Scientist: The target is a GNAT family N-acetyltransferase from Vibrio: MEISLLAEHPHCVPEIAQWYFTEWASKSPTGTLEKVIVDVKARSENRDKLPLSYIGLQNGVLAGVVELKFREHKKYPEYEHWLGGVYVKSDFRKQGVAKAIIVKALSHADSLGISELYLQTEEKNVSLYAQFGFKELHKAELGITIMVRLKKG

The starting binder is a nanobody: QVQLVESGGGVVQPGRSLRLSCAASGSTDSLRTMGWYRQAPGKQRELVASINRVYDRTNYADSVKGRFTISRDNSKNTMYLQMNSLKPEDTAVYYCYALSIRPTSKDYARPSIYWGQGTQVTVSS

This is the structural model for those sequences.
């Protein structure tokens, strides 16, 4: 499986945007596919600064995506850098796709000098992210846990 | 506990400069990030700039990029905000903050946020 920056494959933007819209943005009264496309396109324009995305390609087929971005949660503006937008296409699930993309994204975050990387996740996924060195920080809204990965600390 | 002491605020004309300082004292070993928020009358507190203690990574609000510069001294316990080309829109109370994250076990960490008392910056003709 190839792991690559979305910037190397900008033609993937519409499919990723559709995933994010269907999975998350469509459940908000203000969410539109067009807004999601703009956000995903912005992540396709960066290679060495945030926001950016990593994708997984299996035999040239887009299998999954992850984002590195700023201030994902409005209640915690002091939490600067976030891992988010983790999605694996249904046909590729349970094959280590998320793990492979996340490992690459974390390596890149380290090279960019990101010493605190946050995420928010449902309780059922806490043990998954713990495997990558994320520690539980605190609860956010009901059923959501904030985790942090610390470099050198 | 960490205490933050701000200085350097004042009243200046548009286009002029000010330099804010924030000195951290106390239990500073677990500080990860220091920075500045500001709050104008009737508005919500907003991030202005931050600097990460571990890698010296800086971040700026779009409204201040190219005009403001955050830096720190060699001890990493005093931070500065150089504010150039000041505009009336920069008028606010500026608050120093520090984010501490202390690992407590393999699986858990504890965050703390410390705030200074605020220093007034007024930009008026």
């Amino acid at each position: 499986m190839e792991i690559s920056l979305l910037a190397e494959h900008p033609h993937c933007v519409p499919e990723i945007a559709q995933w994010y819209f269907t999975e998350w943005a469509s459940k908000s009264p203000t969410g539109t596919l067009e807004k999601v496309i703009v956000d995903v396109k912005a992540r396709s324009e960066n290679r060495d600064k945030l926001p950016l995305s990593y994708i997984g390609l299996q035999n040239g087929v887009l299998a999954g995506v992850v984002e590195l971005k700023f201030r994902e949660h409005k209640k915690y503006p002091e939490y600067e850098h976030w891992l988010g937008g983790v999605y694996v296409k249904s046909d590729f699930r349970k094959q280590g796709v998320a793990k492979a993309i996340i490992v690459k994204a974390l390596s890149h975050a380290d090279s960019l000098g990101i010493s605190e990387l946050y995420l928010q996740t449902e309780e059922k996924n806490v043990s998954l992210y713990a495997q990558f060195g994320f520690k539980e920080l605190h609860k956010a809204e009901l059923g959501i846990t904030i985790m942090v990965r610390l470099k050198k600390g | 506990q960490v205490q933050l002491v701000e200085s350097g605020g004042g009243v200046v004309q548009p286009g002029r400069s000010l330099r804010l300082s924030c000195a951290a004292s106390g239990s500073t070993d677990s500080l990860r990030t220091m920075g500045w928020y500001r709050q104008a009358p009737g508005k919500q507190r907003e991030l202005v700039a931050s600097i990460n203690r571990v890698y010296d990574r800086t971040n700026y609000a779009d409204s201040v990029k190219g005009r403001f510069t955050i830096s720190r001294d060699n001890s990493k316990n005093t931070m500065y905000l150089q504010m150039n080309s000041l505009k009336p829109e920069d008028t606010a109370v500026y608050y120093c903050y520090a984010l501490s994250i202390r690992p407590t076990s393999k699986d858990y960490a504890r965050p703390s946020i410390y705030w200074g008392q605020g220093t007034q910056v007024t930009v008026s003709s």

How does it sit?

Colleague: Every structure and outcome here is a computational prediction, and none comes from an assay. With each chain numbered sequentially, CDR1 and CDR2 gather around target Ser115 and Glu116. CDR3 covers a hydrophobic patch formed by target Tyr118, Val148 and Leu150, and runs along the strand bearing Lys135 and Glu136. Framework Tyr37 meets the target loop at Pro77 and Glu78.

Scientist: What do the binder mutations Ser105Glu and Arg110Trp do?

Colleague: The mutant underperforms badly in silico. Ser105 normally hydrogen-bonds through its backbone to target Lys135, while Arg110 only grazes target Leu137. The mutant has no reliable placement, and neither mutation can be singled out.

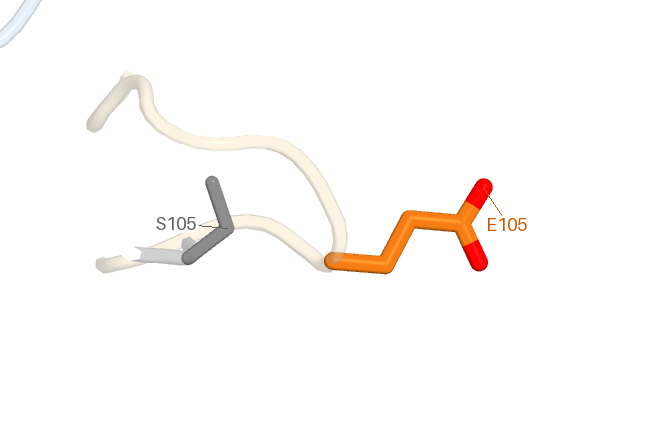
Ser105Glu overlaid on the earlier pose, old side chain gray and new orange, with no target residue (otherwise blue) near enough to draw. These views use one predicted model apiece and draw its polar contacts as dashes; a bond that most other predictions lack is treated as absent in the text.

Scientist: And Arg32Asn with Tyr55Phe?

Colleague: Binding is far less likely, by the model. Arg32 forms a salt bridge with target Glu116 and hydrogen-bonds to the target backbone at Ser115 and Lys151, while Tyr55 rests against target Gly113 and Ser115. No clear pose survives, perhaps because asparagine lacks arginine's charge and reach.

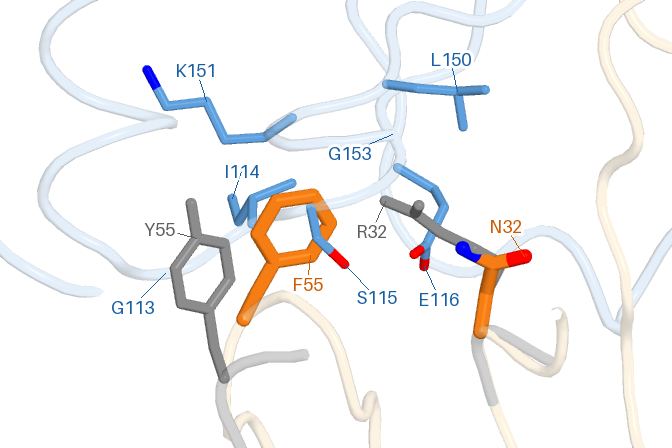
Tyr55Phe and Arg32Asn overlaid near target Gly113, Ser115, Glu116 and Lys151.

Scientist: What about Arg32Tyr with Arg57Gln?

Colleague: This pair underperforms heavily in silico, with no dependable pose. Position 32 again loses its positive charge beside target Glu116, but Arg57, which hydrogen-bonds to the backbone of target Leu112, changes too.

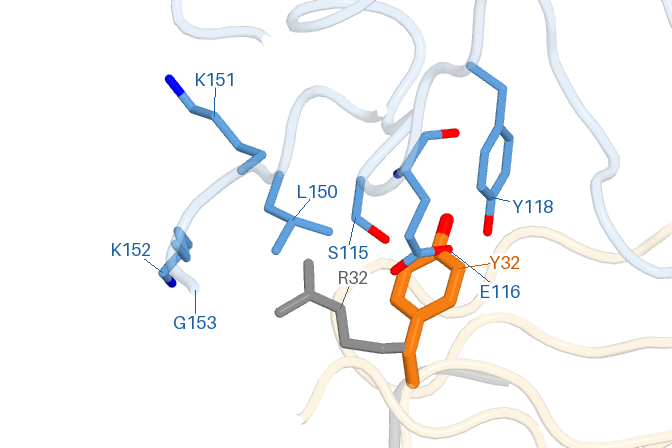
Arg32Tyr overlaid near target Ser115, Glu116 and Leu150.

Scientist: Ala109Gly?

Colleague: By the model, it is much less likely to bind, and its placement is uncertain. Ala109 touches target Lys135 and pairs backbone to backbone with target Glu136. Glycine removes the methyl group and adds flexibility, which may loosen that pairing.

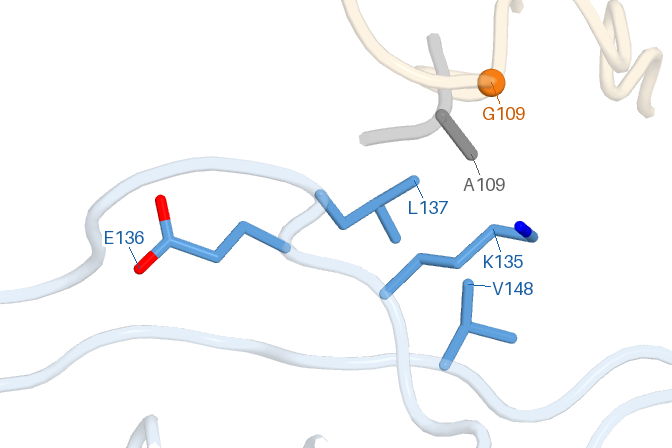
Ala109Gly overlaid beside target Lys135, Glu136 and Leu137.

Scientist: How does Tyr108Arg fare?

Colleague: It underperforms sharply in silico. The tyrosine lies against target Glu136, which might seem to welcome arginine, yet no convincing pose emerges. The contacts don't explain this.

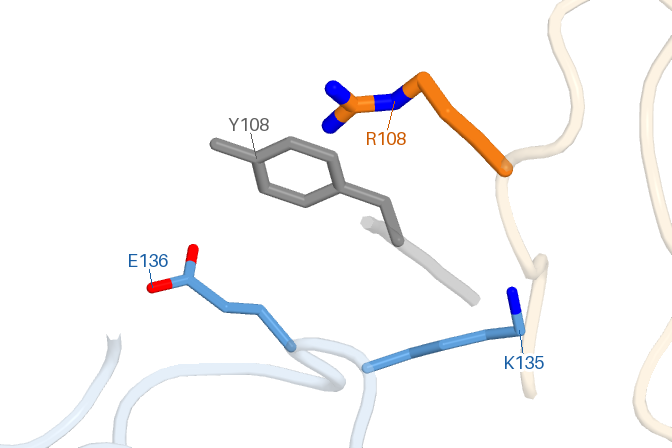
Tyr108Arg overlaid beside target Lys135 and Glu136.

Scientist: Tyr97Leu together with Leu99Asn?

Colleague: That mutant is less likely to bind, by the model. Position 97 loses a faint touch on target Glu78, and position 99 trades packing against target Tyr79 for a brush with Glu78. The pose shifts, binder Asn52 loses its hydrogen bonds, and binder Arg57 nears the like-charged target Arg71. Leu99 may be a hydrophobic brace, though it isn't changed alone.

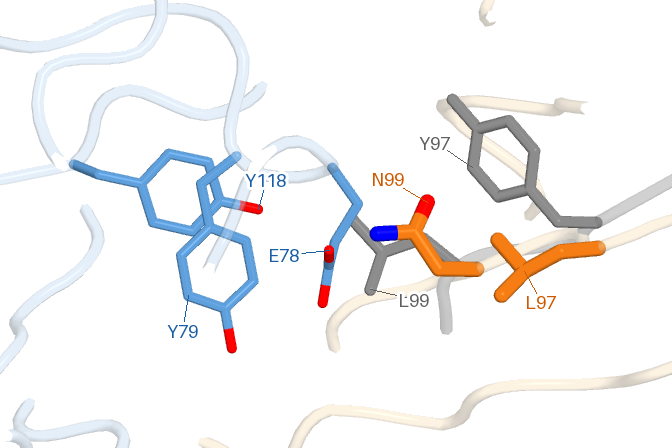
Leu99Asn and Tyr97Leu with target Glu78, Tyr79 and Tyr118.

Scientist: What happens with Ile101Lys?

Colleague: It underperforms severely in silico and cannot be placed reliably. Ile101 nestles against target Glu116, Tyr118, Val148 and Leu150. Burying a charge in that mostly hydrophobic patch is probably costly.

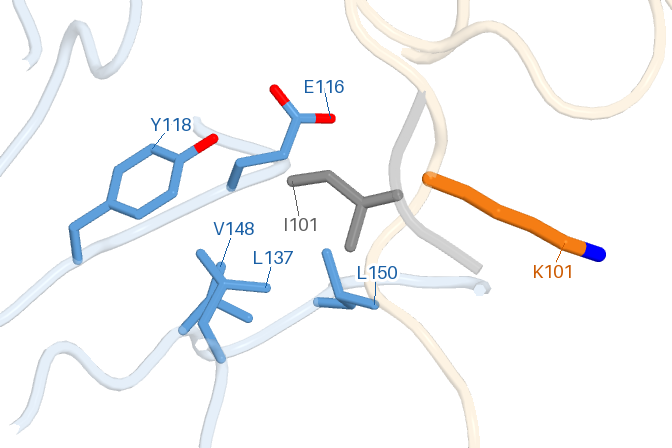
Ile101Lys overlaid among target Glu116, Tyr118, Val148 and Leu150.

Scientist: And Asn52Arg?

Colleague: The model makes binding far less likely, with no settled pose. Asn52 hydrogen-bonds to target Ser115 and Glu116. Arginine is presumably too long to reproduce that geometry, despite the acidic surroundings.

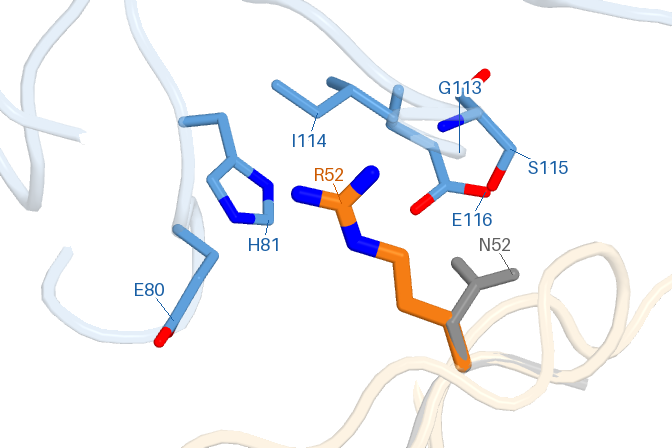
Asn52Arg overlaid near target Glu80, Ser115 and Glu116.

Scientist: Tyr108Asp with Ile113Val?

Colleague: In silico, the pair underperforms by a wide margin, leaving the pose unresolved. Aspartate could repel target Glu136, and valine shortens a side chain resting on target Glu78. Either might contribute.

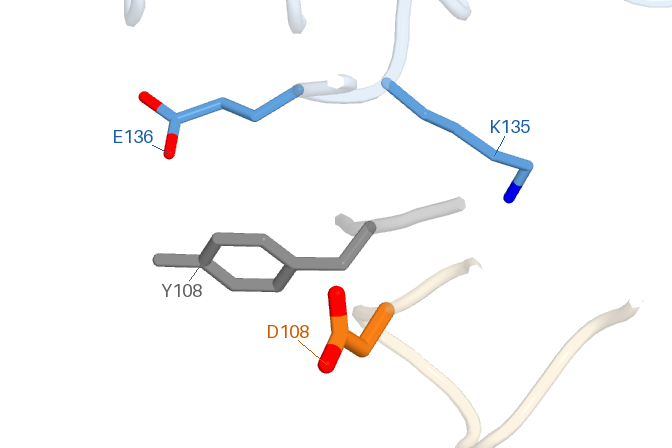
Tyr108Asp overlaid beside target Lys135 and Glu136.

Scientist: What about Tyr55Asp?

Colleague: It outperforms the starting design in silico and becomes the incumbent. Where tyrosine simply leans on target Gly113 and Ser115, aspartate hydrogen-bonds to both the backbone and side chain of Ser115. A short acceptor seems well matched to that loop. Binder Tyr37 also gains a hydrogen bond to target Glu78.

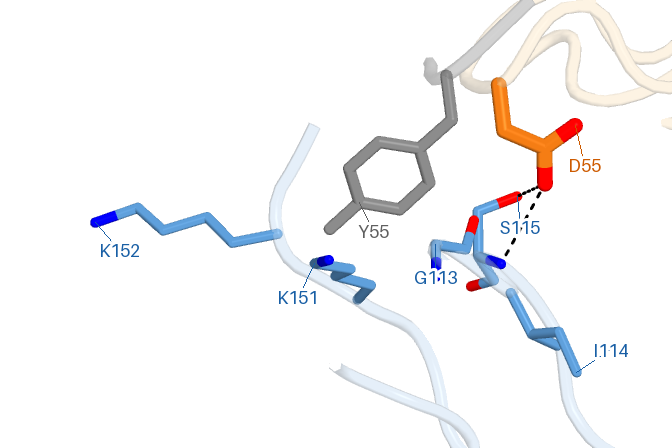
Tyr55Asp with target Gly113, Ser115 and Lys151.

Scientist: From there, Asp55Glu and Lys106Arg?

Colleague: Binding becomes less likely, by the model. Arg106 keeps the backbone hydrogen bond to target Lys135, but Glu55 makes no lasting contact, and binder Arg32 loses its salt bridge. Glutamate's extra methylene may overshoot target Ser115, although the two mutations aren't separated.

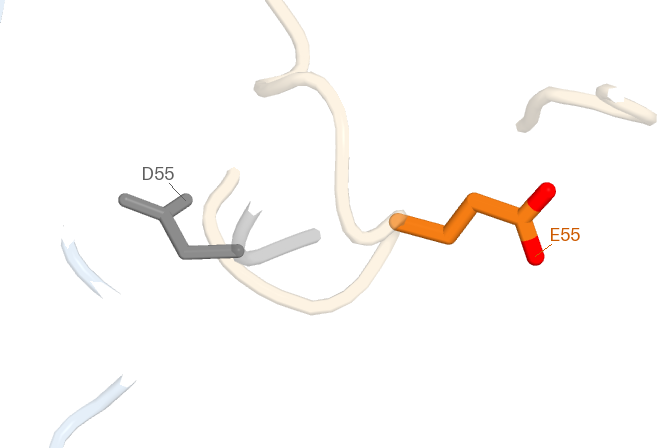
Asp55Glu, with the old binder overlaid on the new pose and no target residue near enough to draw.

Scientist: Ala109Leu plus Pro111Ala?

Colleague: This mutant underperforms the incumbent in silico. Both positions keep their contacts, and Leu109 also reaches target Leu150. However, binder Ile101, Pro103 and Ser105 lose contacts with target Val148, Leu150 and Lys135, respectively. Added bulk or the loss of proline's rigidity may distort CDR3.

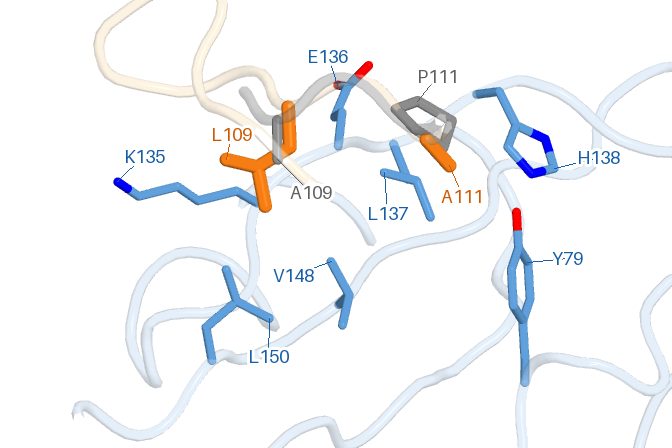
Ala109Leu and Pro111Ala with target Lys135, Leu137 and Leu150.

Scientist: How about Tyr108Lys with Ser112Thr?

Colleague: The mutant is more likely to bind, by the model, so both mutations join Asp55 in the incumbent. Lys108 only skims target Lys135 and Glu136, and position 112 makes no steady contact before or after. Binder Tyr37 gains packing against target Glu78, but the contacts explain neither which mutation helps nor why lysine fares so differently from arginine in the earlier background.

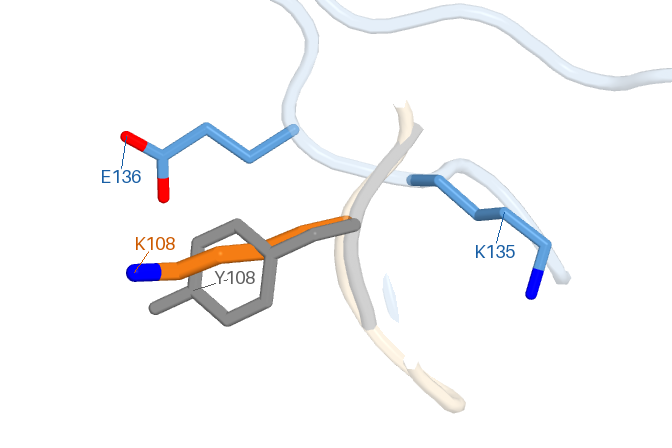
Tyr108Lys with target Lys135 and Glu136.

Scientist: Arg57Trp?

Colleague: It comes out about level in silico, so the incumbent stays. Tryptophan keeps the hydrogen bond to the backbone of target Leu112 and adds packing against target Phe70, His81 and Ile114. That extra contact brings no clear predicted benefit.

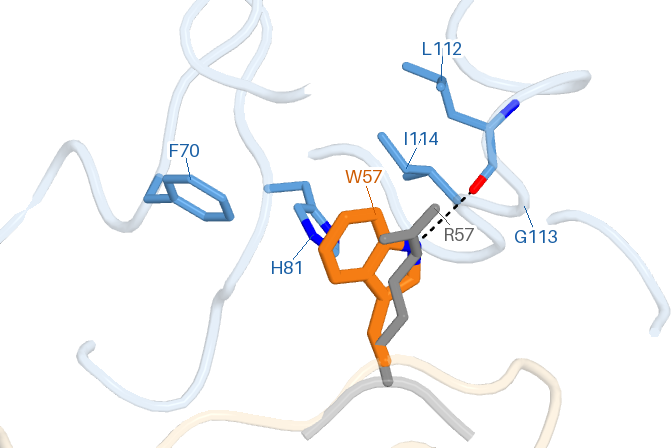
Arg57Trp with target Phe70, His81, Leu112 and Ile114.

Scientist: And Asn52Phe with Pro103Thr?

Colleague: They underperform greatly in silico. Thr103 still touches target Lys135, but Phe52 exchanges the hydrogen bonds to target Ser115 and Glu116 for contact with Glu80. Binder Arg32 and Asp55 also lose bonds to the target backbone. As with arginine, bulk at 52 may disrupt this polar network.

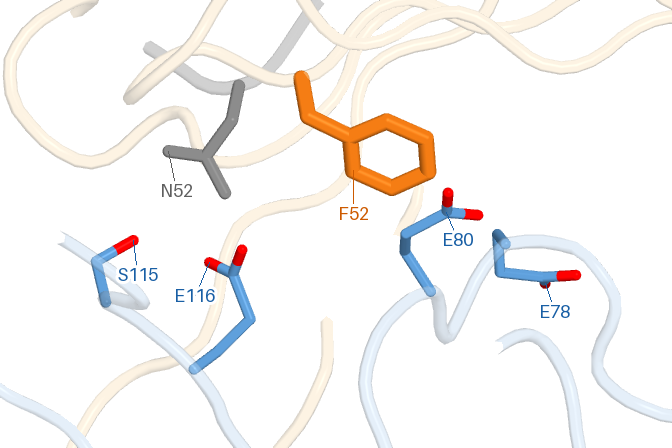
Asn52Phe with target Glu80, Ser115 and Glu116.

Scientist: What of Arg32Lys and Tyr97Trp?

Colleague: By the model, binding is about as likely as before, and neither is kept. Lys32 touches target Glu116 without arginine's salt bridge or hydrogen bonds, while Trp97 preserves contact with target Glu78. Binder Asn52 loses its hydrogen bonds too, but new contacts, including a bond from binder Asp55 to target His81, may compensate.

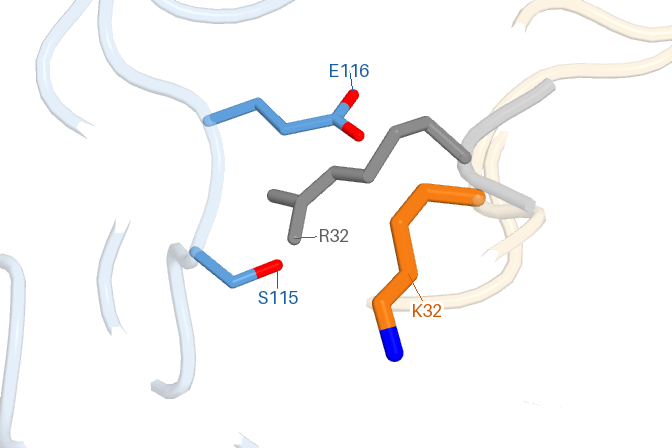
Arg32Lys near target Ser115 and Glu116, with the old binder overlaid on the new pose.

Scientist: Ser105Pro?

Colleague: It underperforms the incumbent drastically in silico, with no trustworthy pose. Ser105 bonds to target Lys135 through its backbone. Proline removes the amide hydrogen and restricts backbone angles, either of which could spoil the loop's fit.

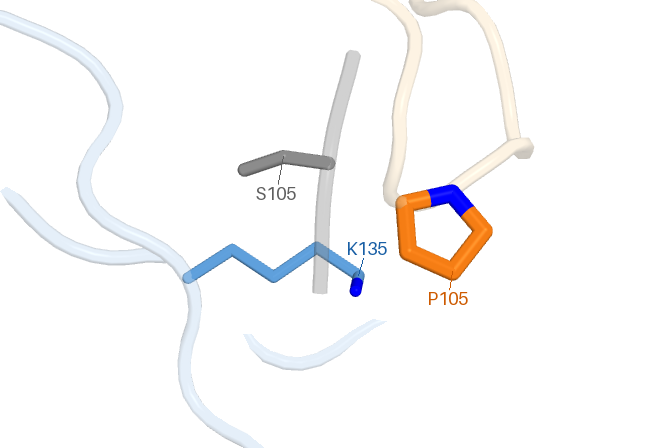
Ser105Pro overlaid beside target Lys135.

Scientist: Ile101Asn with Lys108Asn?

Colleague: The model finds this mutant far less likely to bind and cannot place it with confidence. Lys108 hardly meets the target, so lost hydrophobic packing at 101 is the plausible cause, echoing Ile101Lys. Still, position 108 is sensitive too.

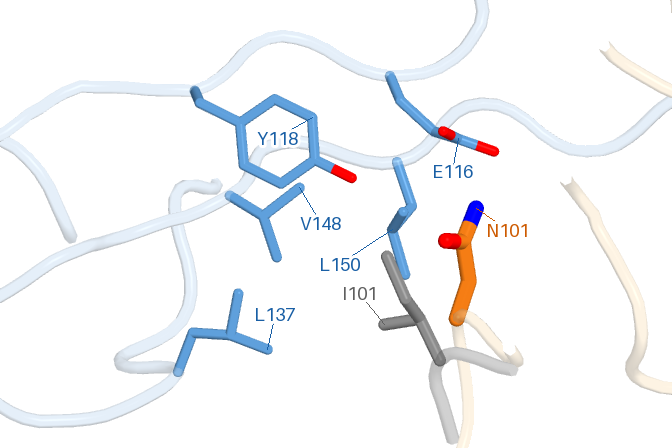
Ile101Asn overlaid among target Tyr118, Val148 and Leu150.

Scientist: Which design is best overall?

Colleague: The one carrying Tyr55Asp, Tyr108Lys and Ser112Thr, which far outperforms the start in silico and has a confidently predicted interface: QVQLVESGGGVVQPGRSLRLSCAASGSTDSLRTMGWYRQAPGKQRELVASINRVDDRTNYADSVKGRFTISRDNSKNTMYLQMNSLKPEDTAVYYCYALSIRPTSKDKARPTIYWGQGTQVTVSS

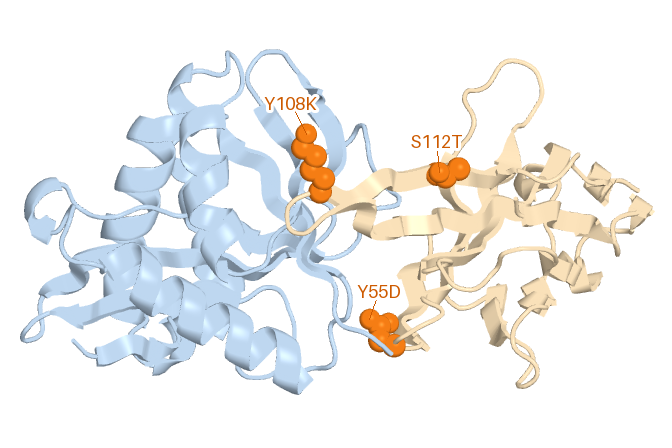
The final complex, target pale blue and binder pale orange, with Tyr55Asp, Tyr108Lys and Ser112Thr as orange spheres.

Scientist: So what does this target want from a binder?

Colleague: Around target Ser115 and Glu116, the predictions favor short hydrogen-bonding side chains, binder Asn52 and Asp55, with a long positive residue at 32. They favor hydrophobic Ile101 against target Tyr118, Val148 and Leu150, and probably Leu99 against target Tyr79, with binder Tyr37 holding target Glu78. Binder residues 105 to 109 should keep their backbone bonds to target Lys135 and Glu136, with serine at 105 and alanine at 109. Lys108 with Thr112 is favored as a pair, and position 57 accepts arginine or tryptophan.

The predictions argue against charge or polarity at 101, bulk at 52, proline at 105 and glycine at 109. Less certainly, since the evidence comes from paired mutations, they also disfavor a neutral residue at 32, a longer acid at 55 and an acid at 108.